Shaping a nanobody against a Chloroflexota virulence factor domain

The surface this nanobody covers has two parts: a helical face carrying tyrosines, glutamines and arginines, and a neighbouring set of strands that mix charged and hydrophobic side chains. It belongs to a virulence factor domain-containing protein from Chloroflexota, and the sequence may represent just one domain.

Target: MTKVQIISWRDIPVQVRVKNGRFRQSQKLSSRFQQTVYRAAYRDKAIYGDAYREEWTLSKWQGREGEGGDVLTAVSAELEAAYNDERLDQLARNKGYEPHDN

Starting nanobody: QVQLVESGGGLVQAGGSLRLSCAASGSISSLNAVGWYRQAPGKQRELVAVIIDGDYTMYADSVEGRSTISSDNAKNTVYLQLSSLKPEDTAVYYCNADELSEDSVYPLYKYWGQGTQVTVSS

The predicted pose of the binder on its target:
Amino acid sequence: MTKVQIISWRDIPVQVRVKNGRFRQSQKLSSRFQQTVYRAAYRDKAIYGDAYREEWTLSKWQGREGEGGDVLTAVSAELEAAYNDERLDQLARNKGYEPHDN
Amino acid sequence: QVQLVESGGGLVQAGGSLRLSCAASGSISSLNAVGWYRQAPGKQRELVAVIIDGDYTMYADSVEGRSTISSDNAKNTVYLQLSSLKPEDTAVYYCNADELSEDSVYPLYKYWGQGTQVTVSS
């Protein structure tokens, strides 16, 4: 069983990590995610100080069936689809946080 | 791991132009983002421009329309072209790069150069 971890800045994902036995691999999401981090951090003035570095988070490792490389590709594609441009724009405008009622 | 060296600063008259260079010791294509920041005496350091994955650019409001950030992967160098310079642009300009790590407590490494002085005379 492959384990999956997501690296985020606040509520904005940027990278997926997988592990399965000795297999280790990571993949950055498309650049629009990192663009959204910069937009959000600039709006909150976080990009000027240590807060930017300290707001990075790693999710718990979660199990997923499949081979490591296939899981990495699938999870990355799911995140690309779930975080459409409208959702990313809202995250940027809200300083990297999802709306309260979600 | 990655070292950044800025160059191209100097003394220039108002209305003039400069091109700053940030040379990296490794491939810039492995970095998440490369940016320019500046700090004037008595002020907080501020973002000037950033280029993400060699393609997407973002500019601070204070320099939008007067600056261009670009990258040259073959030379492992990121450039900042500044034009229509004003005395308010006088600062030390720093190159900065971000790299995501697989195995650290902090998933992001930041690399800073030593800075290059830009002085704009009236």
């Amino acid at each position: 069983m492959t384990k999956v971890q997501i690296i985020s800045w606040r509520d904005i994902p940027v990278q997926v990590r997988v592990k399965n036995g000795r297999f280790r691999q990571s993949q950055k999401l498309s650049s629009r995610f990192q663009q959204t981090v910069y937009r959000a951090a600039y709006r909150d003035k976080a990009i000027y100080g240590d807060a930017y570095r300290e707001e990075w988070t790693l999710s718990k490792w979660q199990g997923r069936e499949g081979e490591g490389g296939d899981v990495l590709t699938a999870v990355s594609a799911e995140l690309e689809a779930a975080y459409n441009d409208e959702r990313l724009d809202q995250l940027a405008r809200n300083k990297g946080y999802e709306p309260h009622d979600n | 791991q990655v070292q950044l060296v800025e160059s191209g600063g100097g003394l220039v008259q108002a209305g003039g132009s400069l091109r700053l260079s940030c040379a990296a010791s490794g491939s810039i294509s492995s970095l998440n983002a490369v940016g320019w920041y500046r700090q004037a005496p008595g002020k907080q350091r501020e973002l000037v421009a950033v280029i993400i994955d060699g393609d997407y650019t973002m500019y601070a409001d204070s320099v939008e329309g007067r600056s261009t950030i670009s990258s040259d992967n073959a030379k492992n160098t990121v450039y900042l072209q500044l034009s229509s310079l004003k005395p308010e642009d006088t600062a030390v300009y720093y190159c900065n790069a971000d790299e995501l790590s697989e195995d650290s407590v902090y998933p992001l490494y930041k690399y800073w150069g030593q800075g290059t002085q830009v002085t704009v005379s009236s």

Every structure here is computed, and every binding verdict comes from those models rather than from measurement. Residues are numbered sequentially along each chain, not by an antibody scheme. Replacements are always in the nanobody, and target residues are identified as such. Each design is built on, and compared with, the best so far, called the current lead.

1. Q: Is I52W predicted to be beneficial, detrimental or neutral? A: Detrimental. In CDR2, I52 rests against Q34, Q35 and Y38 on the target's helical face. Tryptophan keeps only the Q35 contact, and the nanobody also loses its A60 contact with target Y42 and its S101 backbone hydrogen bond to target R17. The large ring probably fits this spot poorly. The starting sequence remains the current lead.

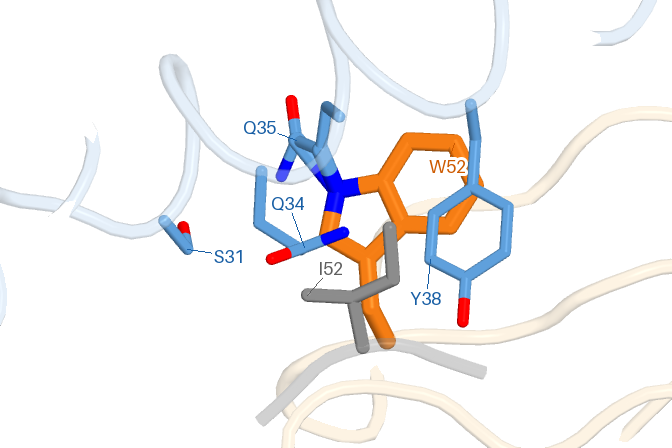
I52W beside target S31, Q34, Q35 and Y38, with the old side chain gray, the new one orange and target residues blue. Throughout, dashed lines are the polar contacts of just the one model drawn; only those that persist from model to model count as bonds in the text.

2. Q: Which direction does predicted binding move with V50A+D53N+L108T? A: Downward. In CDR2, A50 still reaches target Y38, but neutral N53 gives up the aspartate's salt bridge to target K28. In CDR3, threonine loses the leucine's packing against target Y52 and W56. Either loss could matter, and this design cannot separate them.

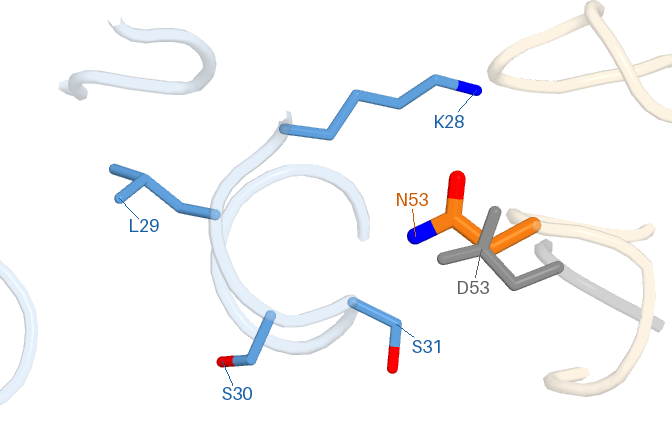
D53N near target K28, L29, S30 and S31.

3. Q: Does Y56W look favourable or unfavourable for modelled binding? A: Favourable. The CDR2 tyrosine only leans on target Q35. Tryptophan keeps that contact, adds a hydrogen bond to Q35 and extends to target R39. A broad ring with a hydrogen-bond donor plausibly suits these long polar side chains. This becomes the current lead.

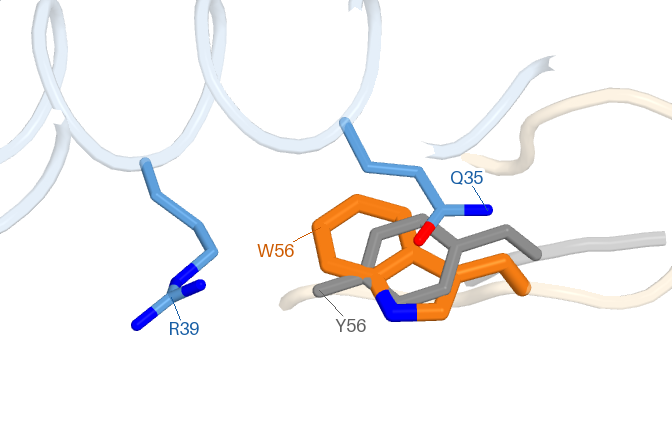
Y56W with target Q35 and R39.

4. Q: Which label fits the prediction for Y106E+K110I: beneficial, detrimental or neutral? A: Beneficial. Both sit in CDR3. Y106 has no steady partner, while glutamate grazes target R17. I110 keeps the lysine's contact with target Y52 and adds target R53. Removing positive charge near one arginine and adding negative charge near another may help, although nanobody N32 loses its hydrogen bond to target K28. Both replacements carry forward.

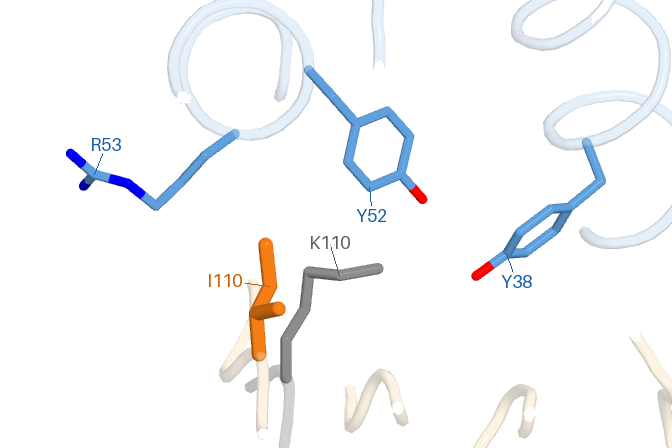
K110I with target Y38, Y52 and R53.

5. Q: Which way is binding expected to move with D98E+P107A? A: Nowhere; it stays about flat. In CDR3, the longer glutamate preserves the hydrogen bonds to target Y38 and Y52 and adds packing against Y38. Alanine meets target W56 and L58 just as proline does. The contacts change little, and the current lead stays.

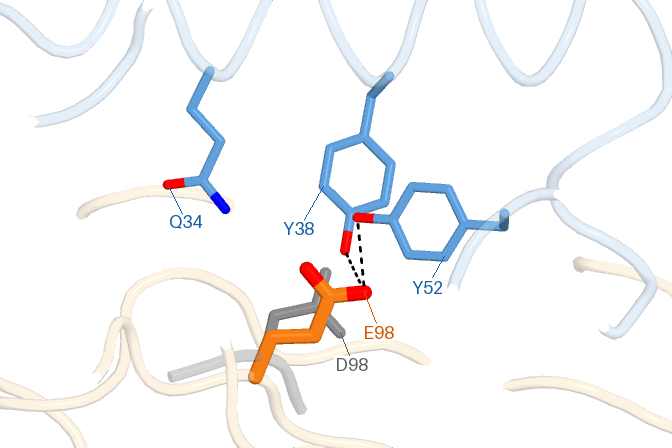
D98E with target Q34, Y38 and Y52.

6. Q: Is S101F+V105G+I110M predicted to be favourable or unfavourable for binding? A: Unfavourable. Within CDR3, S101 hydrogen-bonds to target Q15 and R17, whereas phenylalanine keeps only the backbone bond to Q15. M110 loses target R53. G105 remains at the fringe of the interface, though glycine may loosen the loop. All three replacements are dropped.

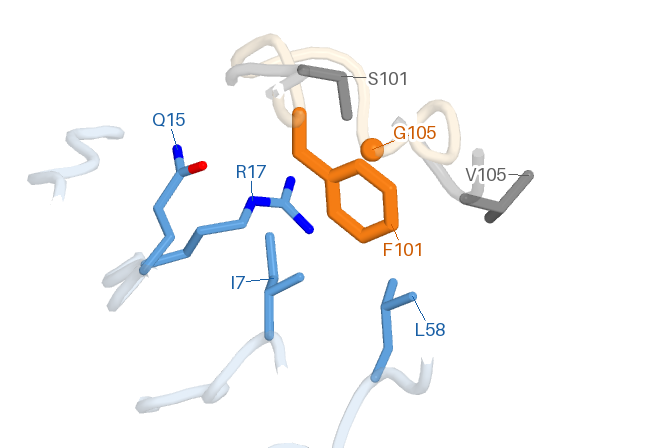
S101F and V105G near target I7, Q15, R17 and L58.

7. Q: Do the models label I52L+N96L+D98G+L108P beneficial, detrimental or neutral? A: Strongly detrimental. The nanobody no longer settles into a reliable position, so its new contacts cannot be read. Glycine removes the carboxylate that bonds to target Y38 and Y52, and proline displaces a leucine lying against target Y52 and W56. Both are plausible culprits, but so is reshaping position 52 against the helix. N96 only skims target Y38 beforehand.

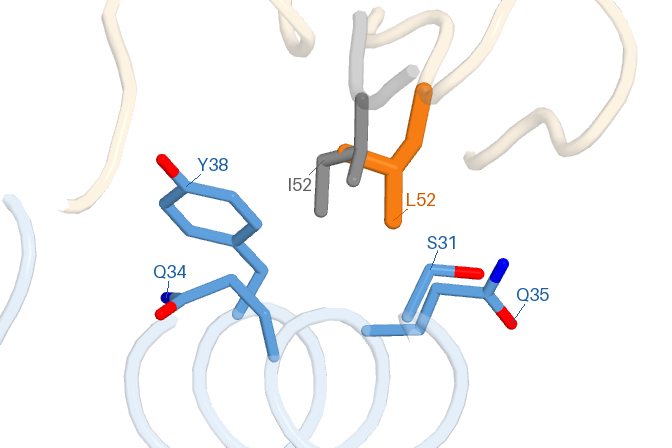
I52L near target S31, Q34, Q35 and Y38.

8. Q: Which direction does computed binding take with S101P? A: It holds roughly level. Proline gives up the serine's side-chain hydrogen bond to target R17 but retains the backbone bonds to target Q15 and R17. Nanobody N32 also regains its bond to target K28. The hydroxyl therefore seems dispensable. The current lead is unchanged.

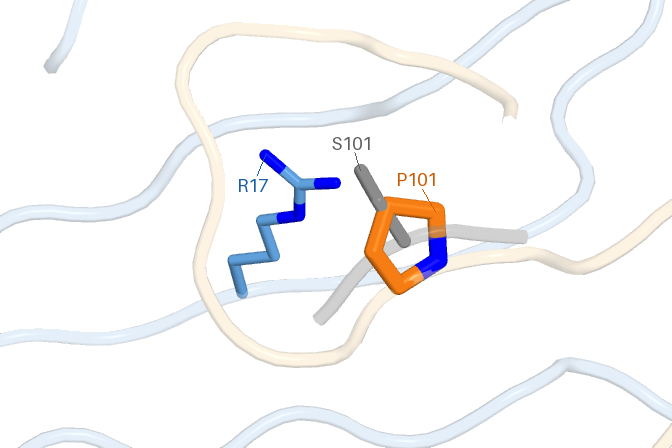
S101P beside target R17.

9. Q: Is M58Q expected to be favourable or unfavourable for binding? A: Unfavourable. This CDR2 methionine lies across target Y38, R39 and Y42, and glutamine reaches only Y42. The A60 contact with target Y42 and the S101 backbone bond to target Q15 also disappear. The side chains are similar in length, so the likely problem is a polar amide on a patch that prefers a hydrophobic partner.

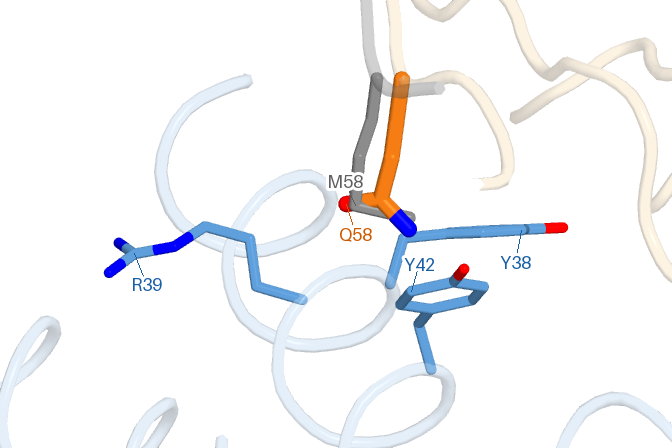
M58Q with target Y38, R39 and Y42.

10. Q: Is the predicted effect of M58F+D98E beneficial, detrimental or neutral? A: Neutral. Phenylalanine covers target R39 and Y42 but misses Y38, and framework L47 loses touch with target Y42. E98 preserves the hydrogen bonds to target Y38 and Y52. In this pairing, another hydrophobic residue appears acceptable at 58, but neither replacement is kept.

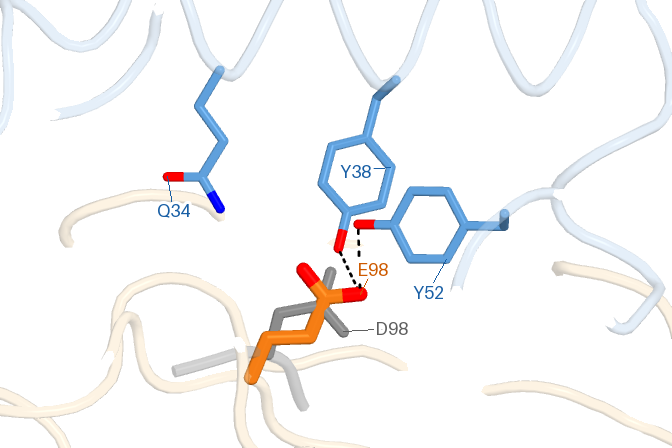
D98E alongside target Q34, Y38 and Y52.

11. Q: Where does predicted binding go with W56N+S101Y+D103V+S104W? A: Sharply downward. N56 bonds to target S31 instead of Q35 and no longer reaches target R39. In CDR3, Y101 loses the backbone bond to target Q15, V103 forfeits a salt bridge to target R24, and W104 trades a backbone bond to target R17 for packing against R17 and target W61. New contacts near target S31 and Q34 apparently cannot offset these losses.

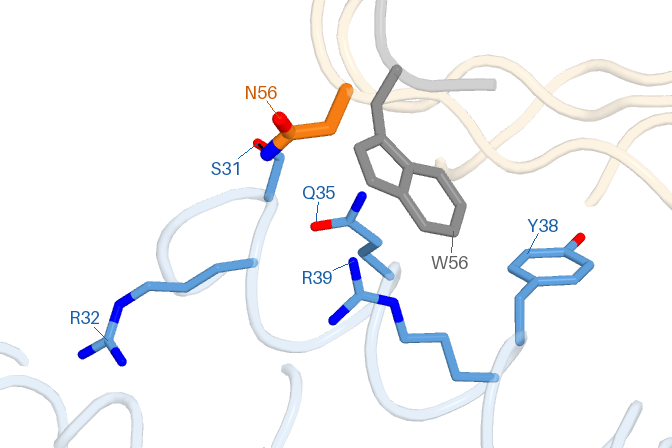
W56N near target S31, R32, Q35, Y38 and R39.

12. Q: Does D98E+S101P+P107A come out favourable or unfavourable in the prediction? A: Favourable, although its parts look neutral in designs 5 and 8. E98 bonds to and lies against target Y38 and Y52, P101 holds the backbone bonds to target Q15 and R17, and A107 stays on target W56 and L58. Meanwhile, L100 loses target W56 and I110 loses target Y52. The contacts do not explain the gain; relocating a proline may favour a better loop shape. This becomes the current lead.

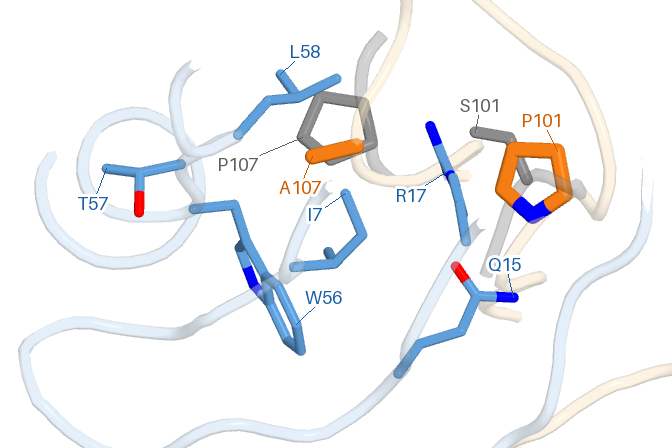
P107A and S101P with target I7, Q15, R17, W56, T57 and L58.

13. Q: Should I52Y+E98V be labelled beneficial, detrimental or neutral for predicted binding? A: Strongly detrimental. Tyrosine at 52 touches target S31 and Q34 but leaves Q35 and Y38. Valine cannot accept hydrogen bonds from target Y38 and Y52 and only brushes them. Both replacements take contacts from target Y38, which may explain the size of the drop.

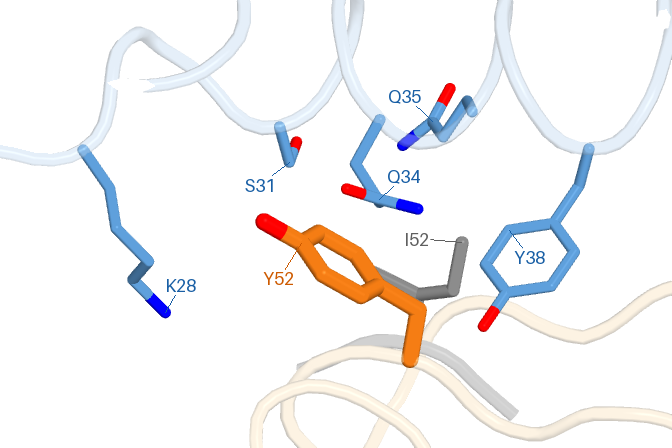
I52Y near target K28, S31, Q34, Q35 and Y38.

14. Q: Which direction does modelled binding move with N32D+I52T+G54S+V105P? A: Upward. In CDR1, D32 turns glancing contacts into a salt bridge with target K28 and a backbone hydrogen bond to target Q34. The compact T52 keeps target Q34 and Y38, S54 skims target S31 and Q35, and P105 stays near target L58. L100 also recovers target W56. The salt bridge is an appealing explanation, but it is not tested alone. All four replacements enter the current lead.

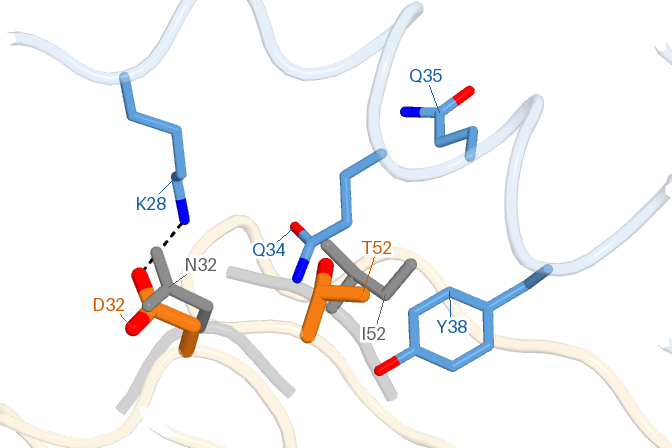
I52T and N32D with target K28, Q34, Q35 and Y38.

15. Q: Is T52Y+L108R favourable or unfavourable for computed binding? A: Very unfavourable. The tyrosine touches more of the helix, from target S31 to Y38, and R108 still meets target W56. However, the nanobody shifts, losing the D53 salt bridge to target K28, the V50 contact with target Y38 and the D32 backbone bond to target Q34. Bulk at 52 may be pushing it out of place, though the charge at 108 could contribute.

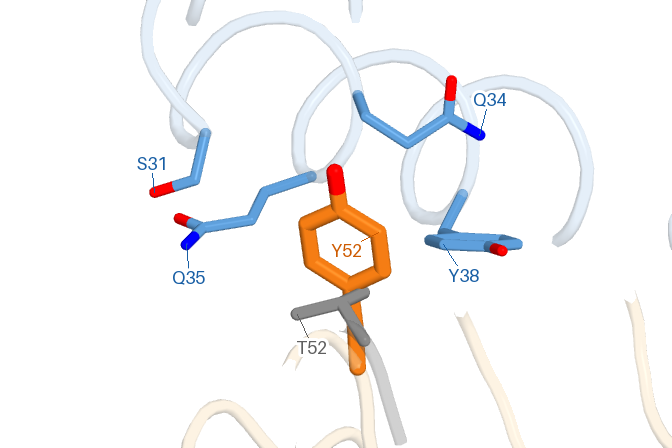
T52Y with target S31, Q34, Q35 and Y38.

16. Q: Is D32N+S54T+S104F predicted to be beneficial, detrimental or neutral? A: Strongly detrimental. N32 keeps the backbone bond to target Q34 but loses the salt bridge to target K28. T54 settles against target S31. F104 retains its backbone bond to target R17, yet P101 loses its bond to target Q15 and D103 loses packing against target R24. Lost charge pairing and a disturbed CDR3 could both contribute.

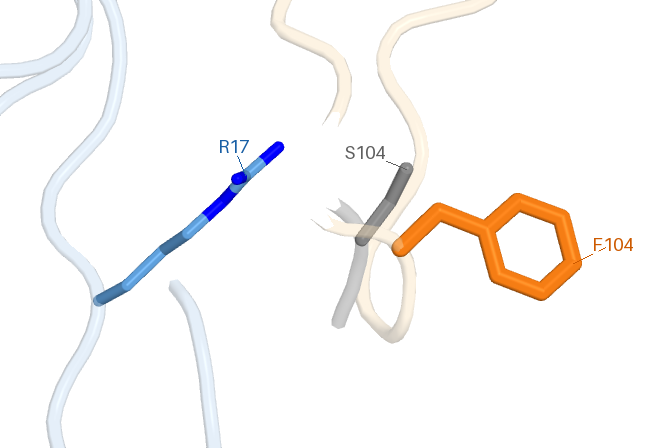
S104F beside target R17.

The best overall is design 14, which has a confidently modelled interface and is predicted to bind far better than the start. It carries N32D+I52T+G54S+Y56W+D98E+S101P+V105P+Y106E+P107A+K110I.

Final nanobody: QVQLVESGGGLVQAGGSLRLSCAASGSISSLDAVGWYRQAPGKQRELVAVITDSDWTMYADSVEGRSTISSDNAKNTVYLQLSSLKPEDTAVYYCNAEELPEDSPEALYIYWGQGTQVTVSS

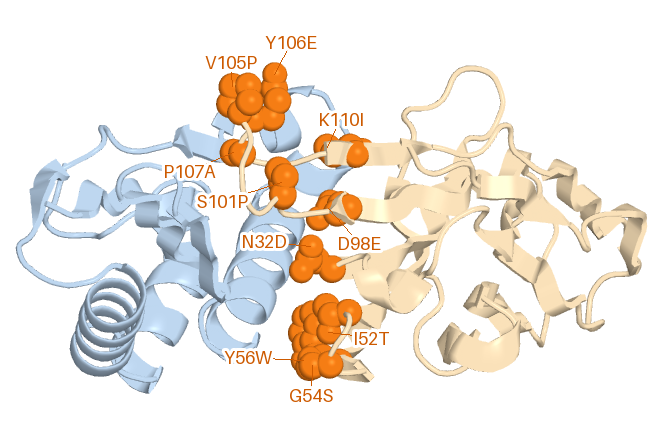
The final complex, with the target pale blue, the nanobody pale orange and side chains that differ from the start as orange spheres.

So what does this target want? On its helical face, the predictions favour tryptophan at nanobody position 56 against target Q35 and R39, and a hydrophobic residue such as methionine at 58, across target Y38, R39 and Y42. They favour a compact isoleucine or threonine at 52 and a carboxylate at 98 to bond with target Y38 and Y52. Those two replacements at 56 and 58 that are tested alone give especially direct evidence; most other preferences are inferred from combinations.

Along the strands, the models favour acidic residues facing basic ones: D32 and D53 at target K28, and D103 at target R24. CDR3 does best with serine or proline at 101 and serine at 104, making backbone bonds in the region of target Q15 and R17. Nonpolar residues at 100, 107 and 108 cover target W56, and I110 meets target R53.

The predictions argue against aromatic rings at 52, 101 or 104, glutamine at 58, replacing L108, and removing the charge at 32, 53, 98 or 103. They also suggest that replacements which look neutral apart can be worth trying together.